# Shaping a nanobody against Vibrio YfiA

How can a binder cover hydrophobic side chains while accommodating the charges beside them? This site on the Vibrio ribosome hibernation protein YfiA poses that problem, mixing isoleucines, leucine and tyrosine with acidic residues and a lysine.

Target: MKLNITGKNIEITSAIRNHIESKFKKLEKWQTDIISCQTTFSEEPGKQMKFEAVIKVPKGQLIASAIHEDLYAAINEVEQKLERQLNKLQHKPDARRAEKPEVVEEE

Starting nanobody: QVQLQESGGGLVQAGGSLRLTCALSERVSDNWILGWFRQPPGKEREFVASLLLIILLPHYTDSVKGRFTISRDNAENTLYLQMNSLKTEDTAVYYCAAKETTRVSLTPEYAYWGQGTQVTVSS

Modelled complex:
């Protein structure tokens, strides 16, 4: 998928880029419908960071964000939110393979 | 263990400039925050500036904003503090500090500290 990573008035280093890329690869195993993903880091009041993702899919777009003091925690929360939204999008041909992922709806 | 060594302190007239240097004994990854603190005569050590390396995000205490610039040279394994428009109240022992973190917290408990370098600003 096409993943764009930007920072509003901040520089995106290779360490954080690699973490975002690694986490967001999990979304590809869910569905191959992701057209593109735009992600943005920005600073928030109180020494916190906002991470936001906008994913384009054939039927529209999915948006998730999180605010955390720890940048990796913000990335992780957004990825989890996007997984839940992708799961709810529910457009799967599920008879195609012997292998199936187990989906557990718990929080 | 990372060891830190400050240099570049000295005596300077008000309105002048100094650049402090902090040499790190080993290279650190981007998952670190580097900082400068100072202890004025008879006062507690106070925060001056920090640089969160994972996003190269600087923070400054209000009294030095616009006058001081924190930066690093990754190739030289060195942290800098450029101090311009110095005032007599900037007189202090300046310390560099470091911690492994990806948090933007304003006052993390820094794990590694230098020995300090004296900066004296005369009128």
């Amino acid at each position: 998928m096409k993943l764009n990573i930007t920072g509003k008035n901040i520089e995106i280093t290779s360490a954080i880029r690699n973490h975002i890329e690694s986490k967001f690869k999990k979304l590809e195993k869910w569905q191959t419908d992701i057209i593109s993903c735009q992600t943005t880091f920005s600073e928030e009041p109180g020494k916190q960071m906002k991470f936001e993702a906008v994913i384009k899919v054939p039927k529209g777009q999915l948006i998730a964000s999180a605010i955390h003091e720890d940048l990796y925690a913000a990335i992780n929360e957004v990825e989890q939110k996007l997984e839940r939204q992708l799961n709810k999008l529910q457009h799967k041909p599920d008879a195609r393979r012997a292998e199936k992922p187990e989906v557990v709806e718990e929080e | 263990q990372v060891q830190l060594q400050e240099s570049g302190g000295g005596l300077v007239q008000a309105g002048g400039s100094l650049r402090l240097t902090c040499a790190l004994s080993e290279r650190v990854s981007d998952n670190w925050i580097l900082g400068w603190f100072r202890q004025p005569p008879g006062k507690e050590r106070e925060f001056v500036a920090s640089l969160l390396l994972i996003i190269l995000l600087p923070h400054y205490t209000d009294s030095v904003k616009g006058r001081f610039t924190i930066s690093r040279d990754n190739a030289e394994n060195t942290l800098y503090l450029q101090m311009n428009s110095l005032k007599t109240e900037d007189t202090a022992v300046y310390y560099c500090a470091a911690k492994e973190t990806t948090r933007v917290s304003l006052t993390p408990e820094y794990a590694y500290w230098g020995q300090g370098t004296q900066v004296t600003v005369s009128s």

None of these binders was made or tested; all structures and binding effects are computed. Numbering runs sequentially along each chain, without an antibody scheme. Every replacement is in the nanobody, whose binding loops are CDR1, CDR2 and CDR3. Each mutant is compared with the reference, the best design so far, and its replacements carry forward only where stated.

## Leucine 56 to glycine, histidine 59 to arginine, threonine 101 to serine

How does this mutant compare with the start?

Prediction: It is expected to diminish binding. In CDR2, Leu56 rests against target Glu11 and Thr13, while His59 hydrogen-bonds to target Glu43 and Lys47. The mutant cannot be placed reliably, but glycine may sacrifice packing and loosen the loop.

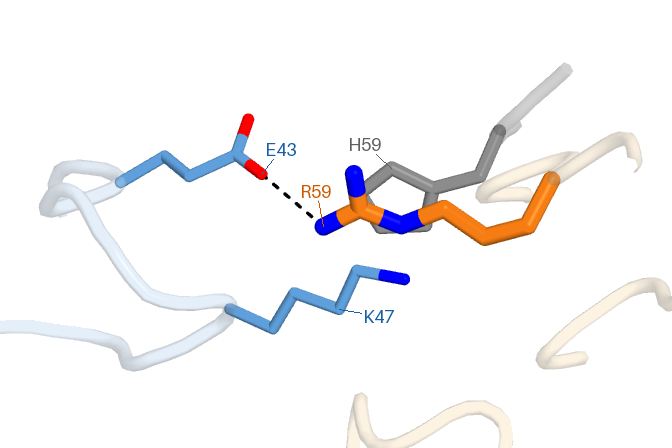
Histidine 59 to arginine, with the old side chain gray, the new orange, and target Glu43 and Lys47 blue. Here and below, any dashes link polar atoms that lie close in one sampled model; only those that persist from model to model count as bonds in the text.

## Leucine 34 to valine, histidine 59 to arginine, threonine 101 to serine

What if a CDR1 replacement accompanies that pair instead?

Prediction: Modelled binding gets a boost, making this the reference. Arg59 forms a salt bridge with target Glu43, while positions 34 and 101 make no steady contact. Suspicion for the previous loss falls on Gly56, although Val34 also differs.

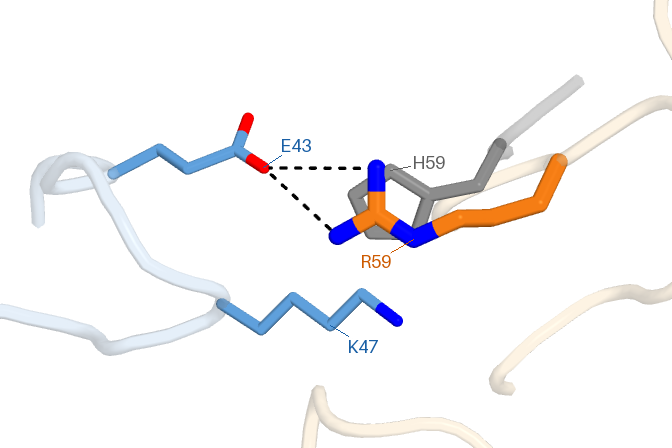
Histidine 59 to arginine beside target Glu43 and Lys47.

## Arginine 59 to asparagine, arginine 103 to tyrosine, leucine 106 to phenylalanine

What follows from exchanging two arginines?

Prediction: The trio is expected to diminish binding sharply. It removes salt bridges to target Glu43 and Glu69, a possible cause, but no dependable structure emerges.

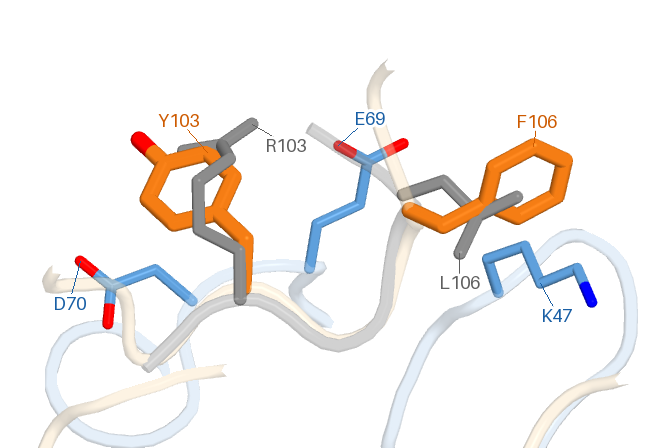
Arginine 103 to tyrosine and leucine 106 to phenylalanine near target Lys47, Glu69 and Asp70.

## Asparagine 31 to histidine, valine 104 to proline

How do two rings fare?

Prediction: They greatly diminish modelled binding, leaving the placement uncertain. In CDR3, Val104 shares a backbone hydrogen bond with target Glu69. Proline lacks an amide hydrogen and may disrupt this pairing.

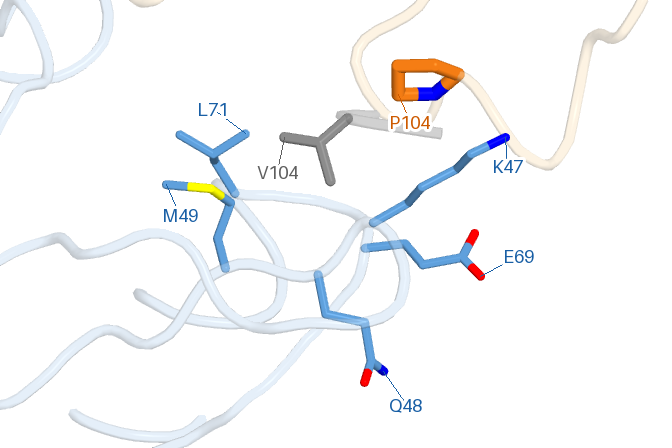
Valine 104 to proline, overlaid on the reference pose, near target Met49 and Glu69.

## Isoleucine 55 to leucine, leucine 57 to valine

What does different branching do?

Prediction: Computed binding is much diminished. Ile55 fits against target Ile10, Met49 and Leu71, whereas Leu57 only grazes target Glu43. Shape may matter, though the new contacts are unresolved.

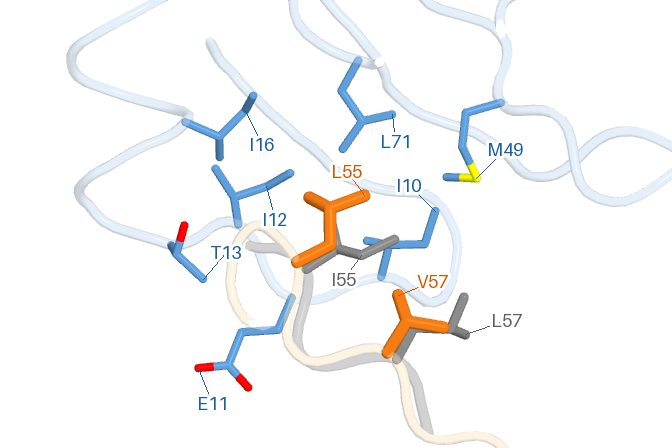
Isoleucine 55 to leucine and leucine 57 to valine near target Ile10, Met49 and Leu71.

## Arginine 59 to tyrosine, serine 105 to methionine

How do less polar residues compare?

Prediction: This pair is expected to diminish binding steeply. The mutant has no trustworthy pose, but probably forfeits both Arg59's salt bridge to target Glu43 and Ser105's hydrogen bond to target Glu69.

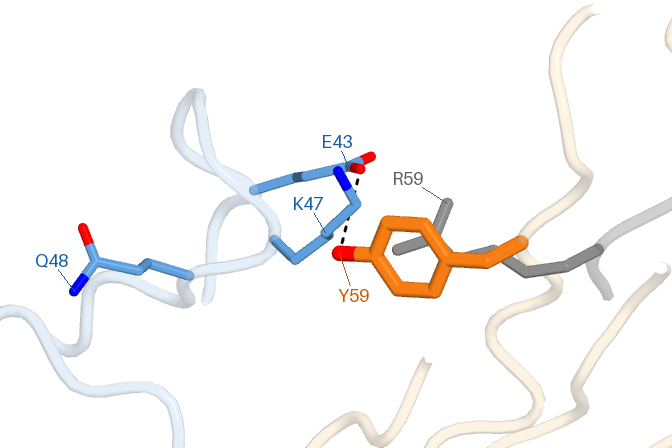
Arginine 59 to tyrosine near target Glu43, Lys47 and Gln48.

## Glutamate 100 to lysine, tyrosine 110 to aspartate

What happens when CDR3's charges move?

Prediction: The replacements boost modelled binding and are kept. Neither position steadily touches the target, so direct contacts offer no explanation. Elsewhere, Leu52 gains packing against target Leu71 and Ile55 loses target Met49, suggesting that the loops resettle.

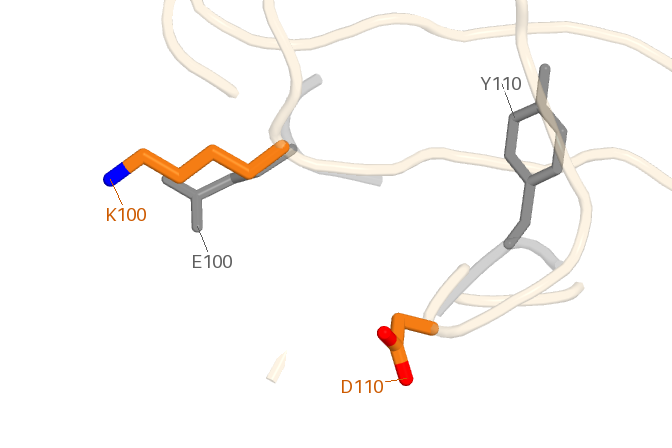
Glutamate 100 to lysine and tyrosine 110 to aspartate, with no target residue close enough to draw.

## Isoleucine 55 to proline, leucine 57 to isoleucine

How does CDR2 respond?

Prediction: Expected binding diminishes greatly, with no clear docking arrangement. Proline may disturb the backbone hydrogen bond between Ile55 and target Glu11.

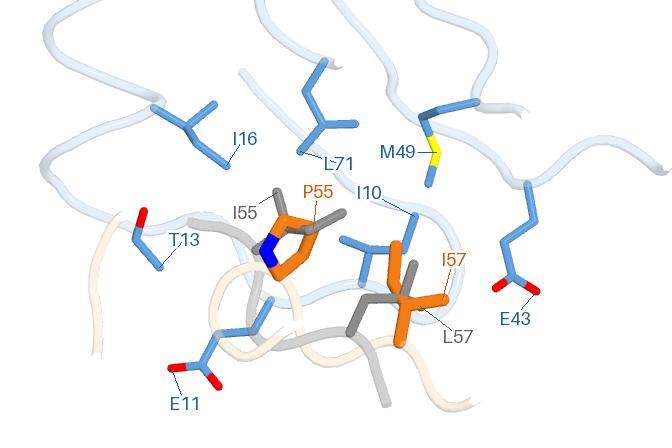
Isoleucine 55 to proline and leucine 57 to isoleucine near target Ile10, Glu11 and Glu43.

## Asparagine 31 to histidine, arginine 59 to histidine

What do two histidines bring?

Prediction: They boost computed binding and join the reference. Asn31 only brushes target Tyr72, whereas His31 packs against it and forms a hydrogen bond. His59 trades the salt bridge to target Glu43 for a hydrogen bond. His31's earlier setback may therefore reflect the accompanying Pro104.

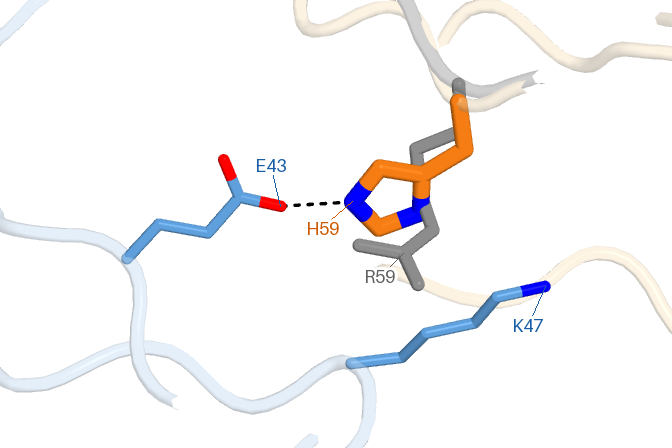
Arginine 59 to histidine beside target Glu43 and Lys47.

## Isoleucine 54 to asparagine, isoleucine 55 to proline

What if both isoleucines change?

Prediction: Modelled binding diminishes sharply. Asn54 hydrogen-bonds to target Thr13 and Tyr72 but leaves target Ala15, and Pro55 loses the backbone bond to target Glu11. New polar contacts apparently cannot compensate.

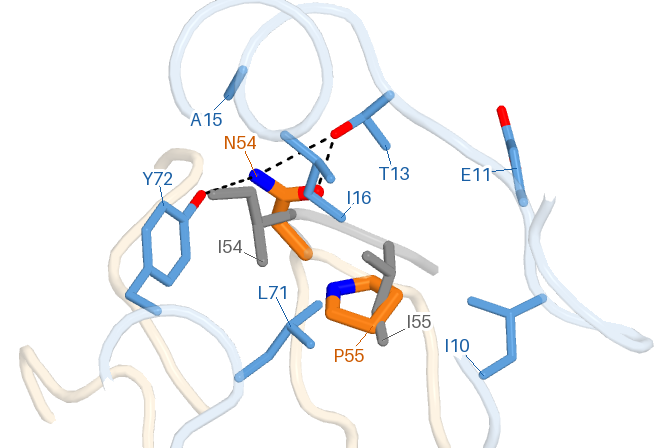
Isoleucine 54 to asparagine and isoleucine 55 to proline near target Glu11, Ile16 and Tyr72.

## Aspartate 30 to valine, threonine 102 to isoleucine, arginine 103 to asparagine

How does this combination fare?

Prediction: It is expected to diminish binding substantially. Position 30 still touches target Ala15, but Ile102 loses hydrogen bonds to target Asp70 and Leu71, and Asn103 lacks the salt bridge to target Glu69. These CDR3 losses are the likely cause.

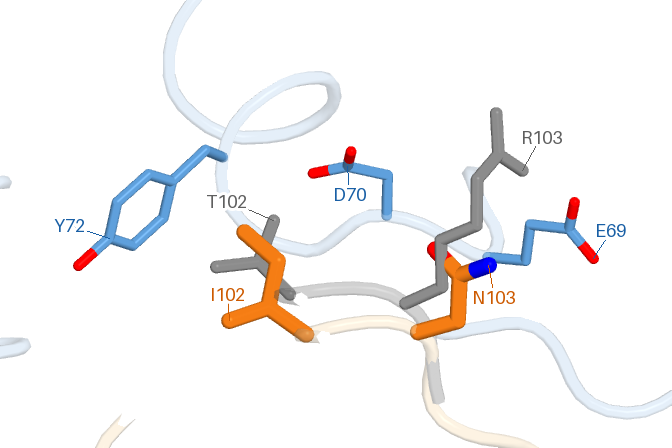
Threonine 102 to isoleucine and arginine 103 to asparagine near target Glu69, Asp70 and Tyr72.

## Leucine 57 to lysine, serine 105 to glutamine

What do longer polar side chains do?

Prediction: They greatly diminish computed binding. Lys57 adds a salt bridge to target Glu43 and Gln105 packs against target Lys47, so the contacts leave the loss unexplained.

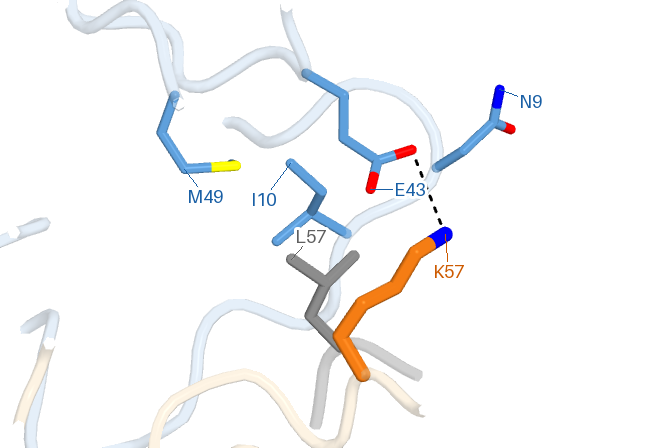
Leucine 57 to lysine near target Ile10, Glu43 and Met49.

## Isoleucine 54 to aspartate, threonine 102 to aspartate

How are two acids received?

Prediction: Modelled binding is heavily diminished. Asp54 gives up packing against target Ala15 and Ile16. Asp102 puts a negative charge beside target Asp70, probably turning a hydrogen bond into repulsion.

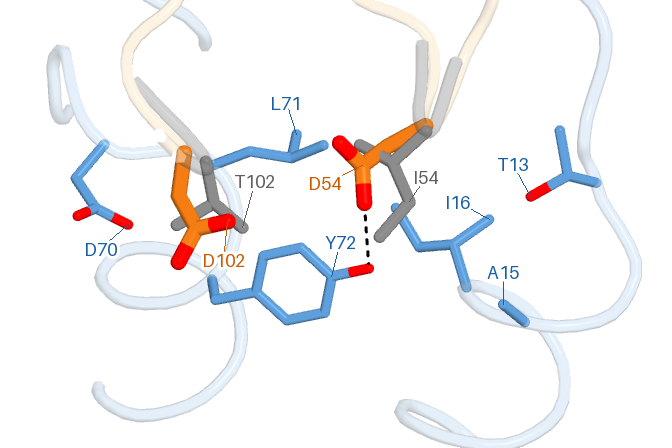
Isoleucine 54 and threonine 102 to aspartate near target Ile16, Asp70 and Tyr72.

## Threonine 102 to serine, arginine 103 to tyrosine

What about two hydroxyl-bearing neighbors?

Prediction: The pair is expected to boost binding and carries forward. Ser102 preserves threonine's hydrogen bonds, Tyr103 lies against target Glu69 and Asp70, and Leu57 gains contact with target Met49. Arg103's salt bridge appears dispensable here.

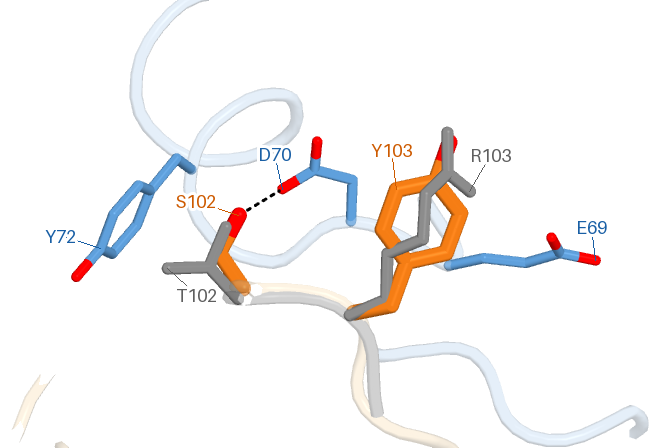
Threonine 102 to serine and arginine 103 to tyrosine near target Glu69, Asp70 and Tyr72.

## Leucine 57 to lysine, tyrosine 103 to arginine, valine 104 to proline

How do positive charges combine with proline?

Prediction: Computed binding diminishes markedly, and the complex is poorly defined. Leu57's hydrophobic packing and Val104's backbone bond to target Glu69 may both suffer.

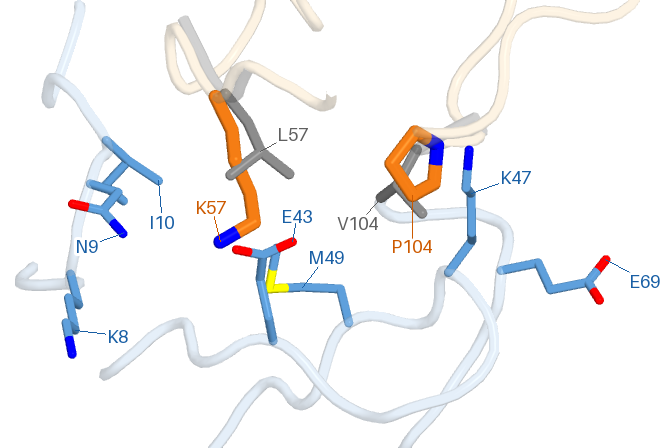
Leucine 57 to lysine and valine 104 to proline, overlaid on the reference pose, near target Met49 and Glu69.

## Leucine 57 to lysine, serine 102 to threonine, tyrosine 103 to arginine

What if lysine accompanies two reversions?

Prediction: This mutant is expected to diminish binding greatly. Salt bridges form to target Glu43 and Glu69, but position 57 loses target Ile10 and Met49, and Ile55 loses its backbone bond. Lysine may suit this partly hydrophobic patch poorly.

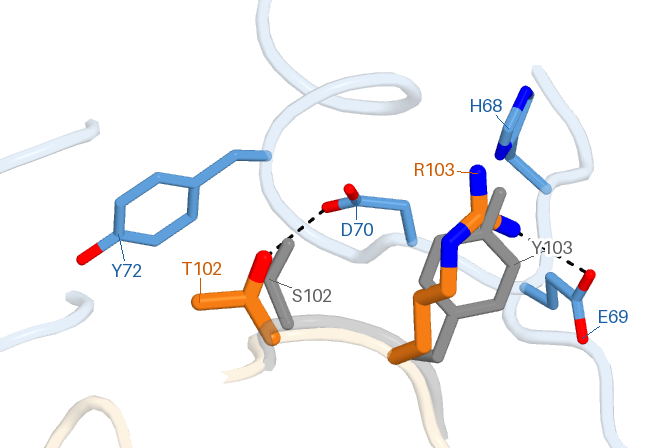
Serine 102 to threonine and tyrosine 103 to arginine near target Glu69 and Asp70.

## Leucine 52 to tryptophan, isoleucine 54 to glutamate

What do bulk and charge do in CDR2?

Prediction: Together they sharply diminish modelled binding. Tryptophan might crowd target Leu71, and glutamate might bury charge against target Ile16, but no reliable structure confirms either.

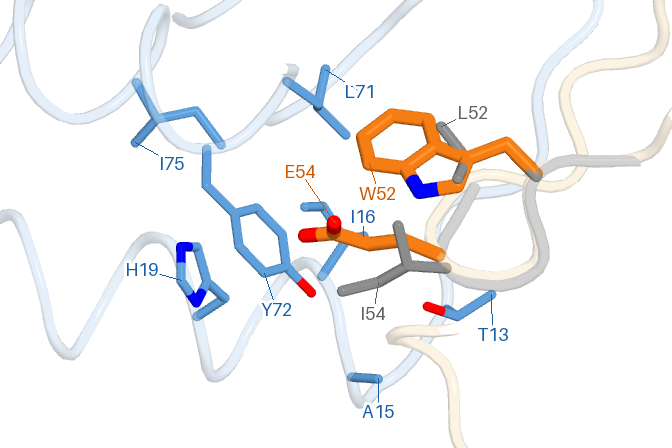
Leucine 52 to tryptophan and isoleucine 54 to glutamate, overlaid on the reference pose, near target Ile16, Leu71 and Tyr72.

## Isoleucine 54 to threonine, valine 104 to histidine

How does milder polarity compare?

Prediction: Expected binding is greatly diminished. Ile54 and Val104 each pack against several target residues, a fit that polar substitutes may spoil. The mutant's own contacts remain uncertain.

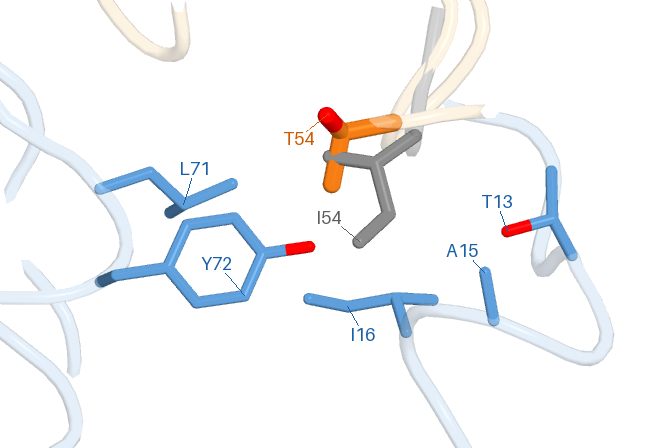
Isoleucine 54 to threonine near target Ala15, Ile16 and Tyr72.

## What this target wants

The best design overall is the reference carrying Ser102 and Tyr103, along with His31, Val34, Lys100, Ser101 and Asp110. Its interface is confidently modelled, and its replacements together are predicted to boost binding greatly over the start.

Final nanobody: QVQLQESGGGLVQAGGSLRLTCALSERVSDHWIVGWFRQPPGKEREFVASLLLIILLPHYTDSVKGRFTISRDNAENTLYLQMNSLKTEDTAVYYCAAKKSSYVSLTPEDAYWGQGTQVTVSS

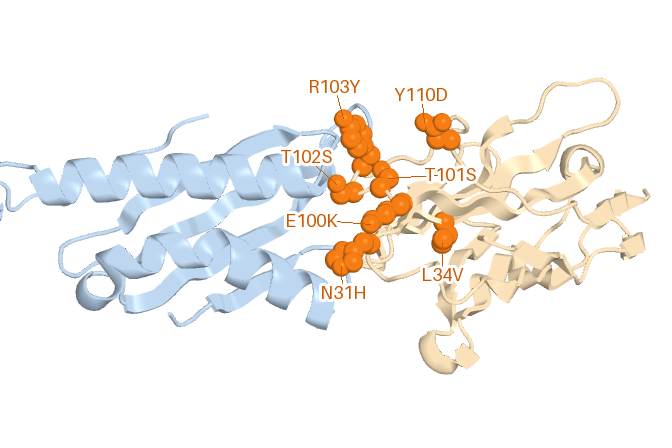
The final complex, with the target pale blue, the binder pale orange and changed side chains as orange spheres.

The predictions favor a hydrophobic CDR2, with isoleucines at 54 and 55 and leucines at 52, 56 and 57, covering the surface around target Ile10, Ile16, Met49 and Leu71. Binder His31 and His59 supply hydrogen bonds to target Tyr72 and Glu43, with arginine also tolerated at 59.

In CDR3, they favor a small hydroxyl side chain at 102 for target Asp70, tyrosine or arginine at 103, and valine at 104 pairing with the backbone of target Glu69.

They disfavor proline at binder positions 55 and 104, polar residues at 54, glycine at 56, lysine at 57, and aspartate or isoleucine at 102. Because the replacements come in groups, each single-position preference remains an inference.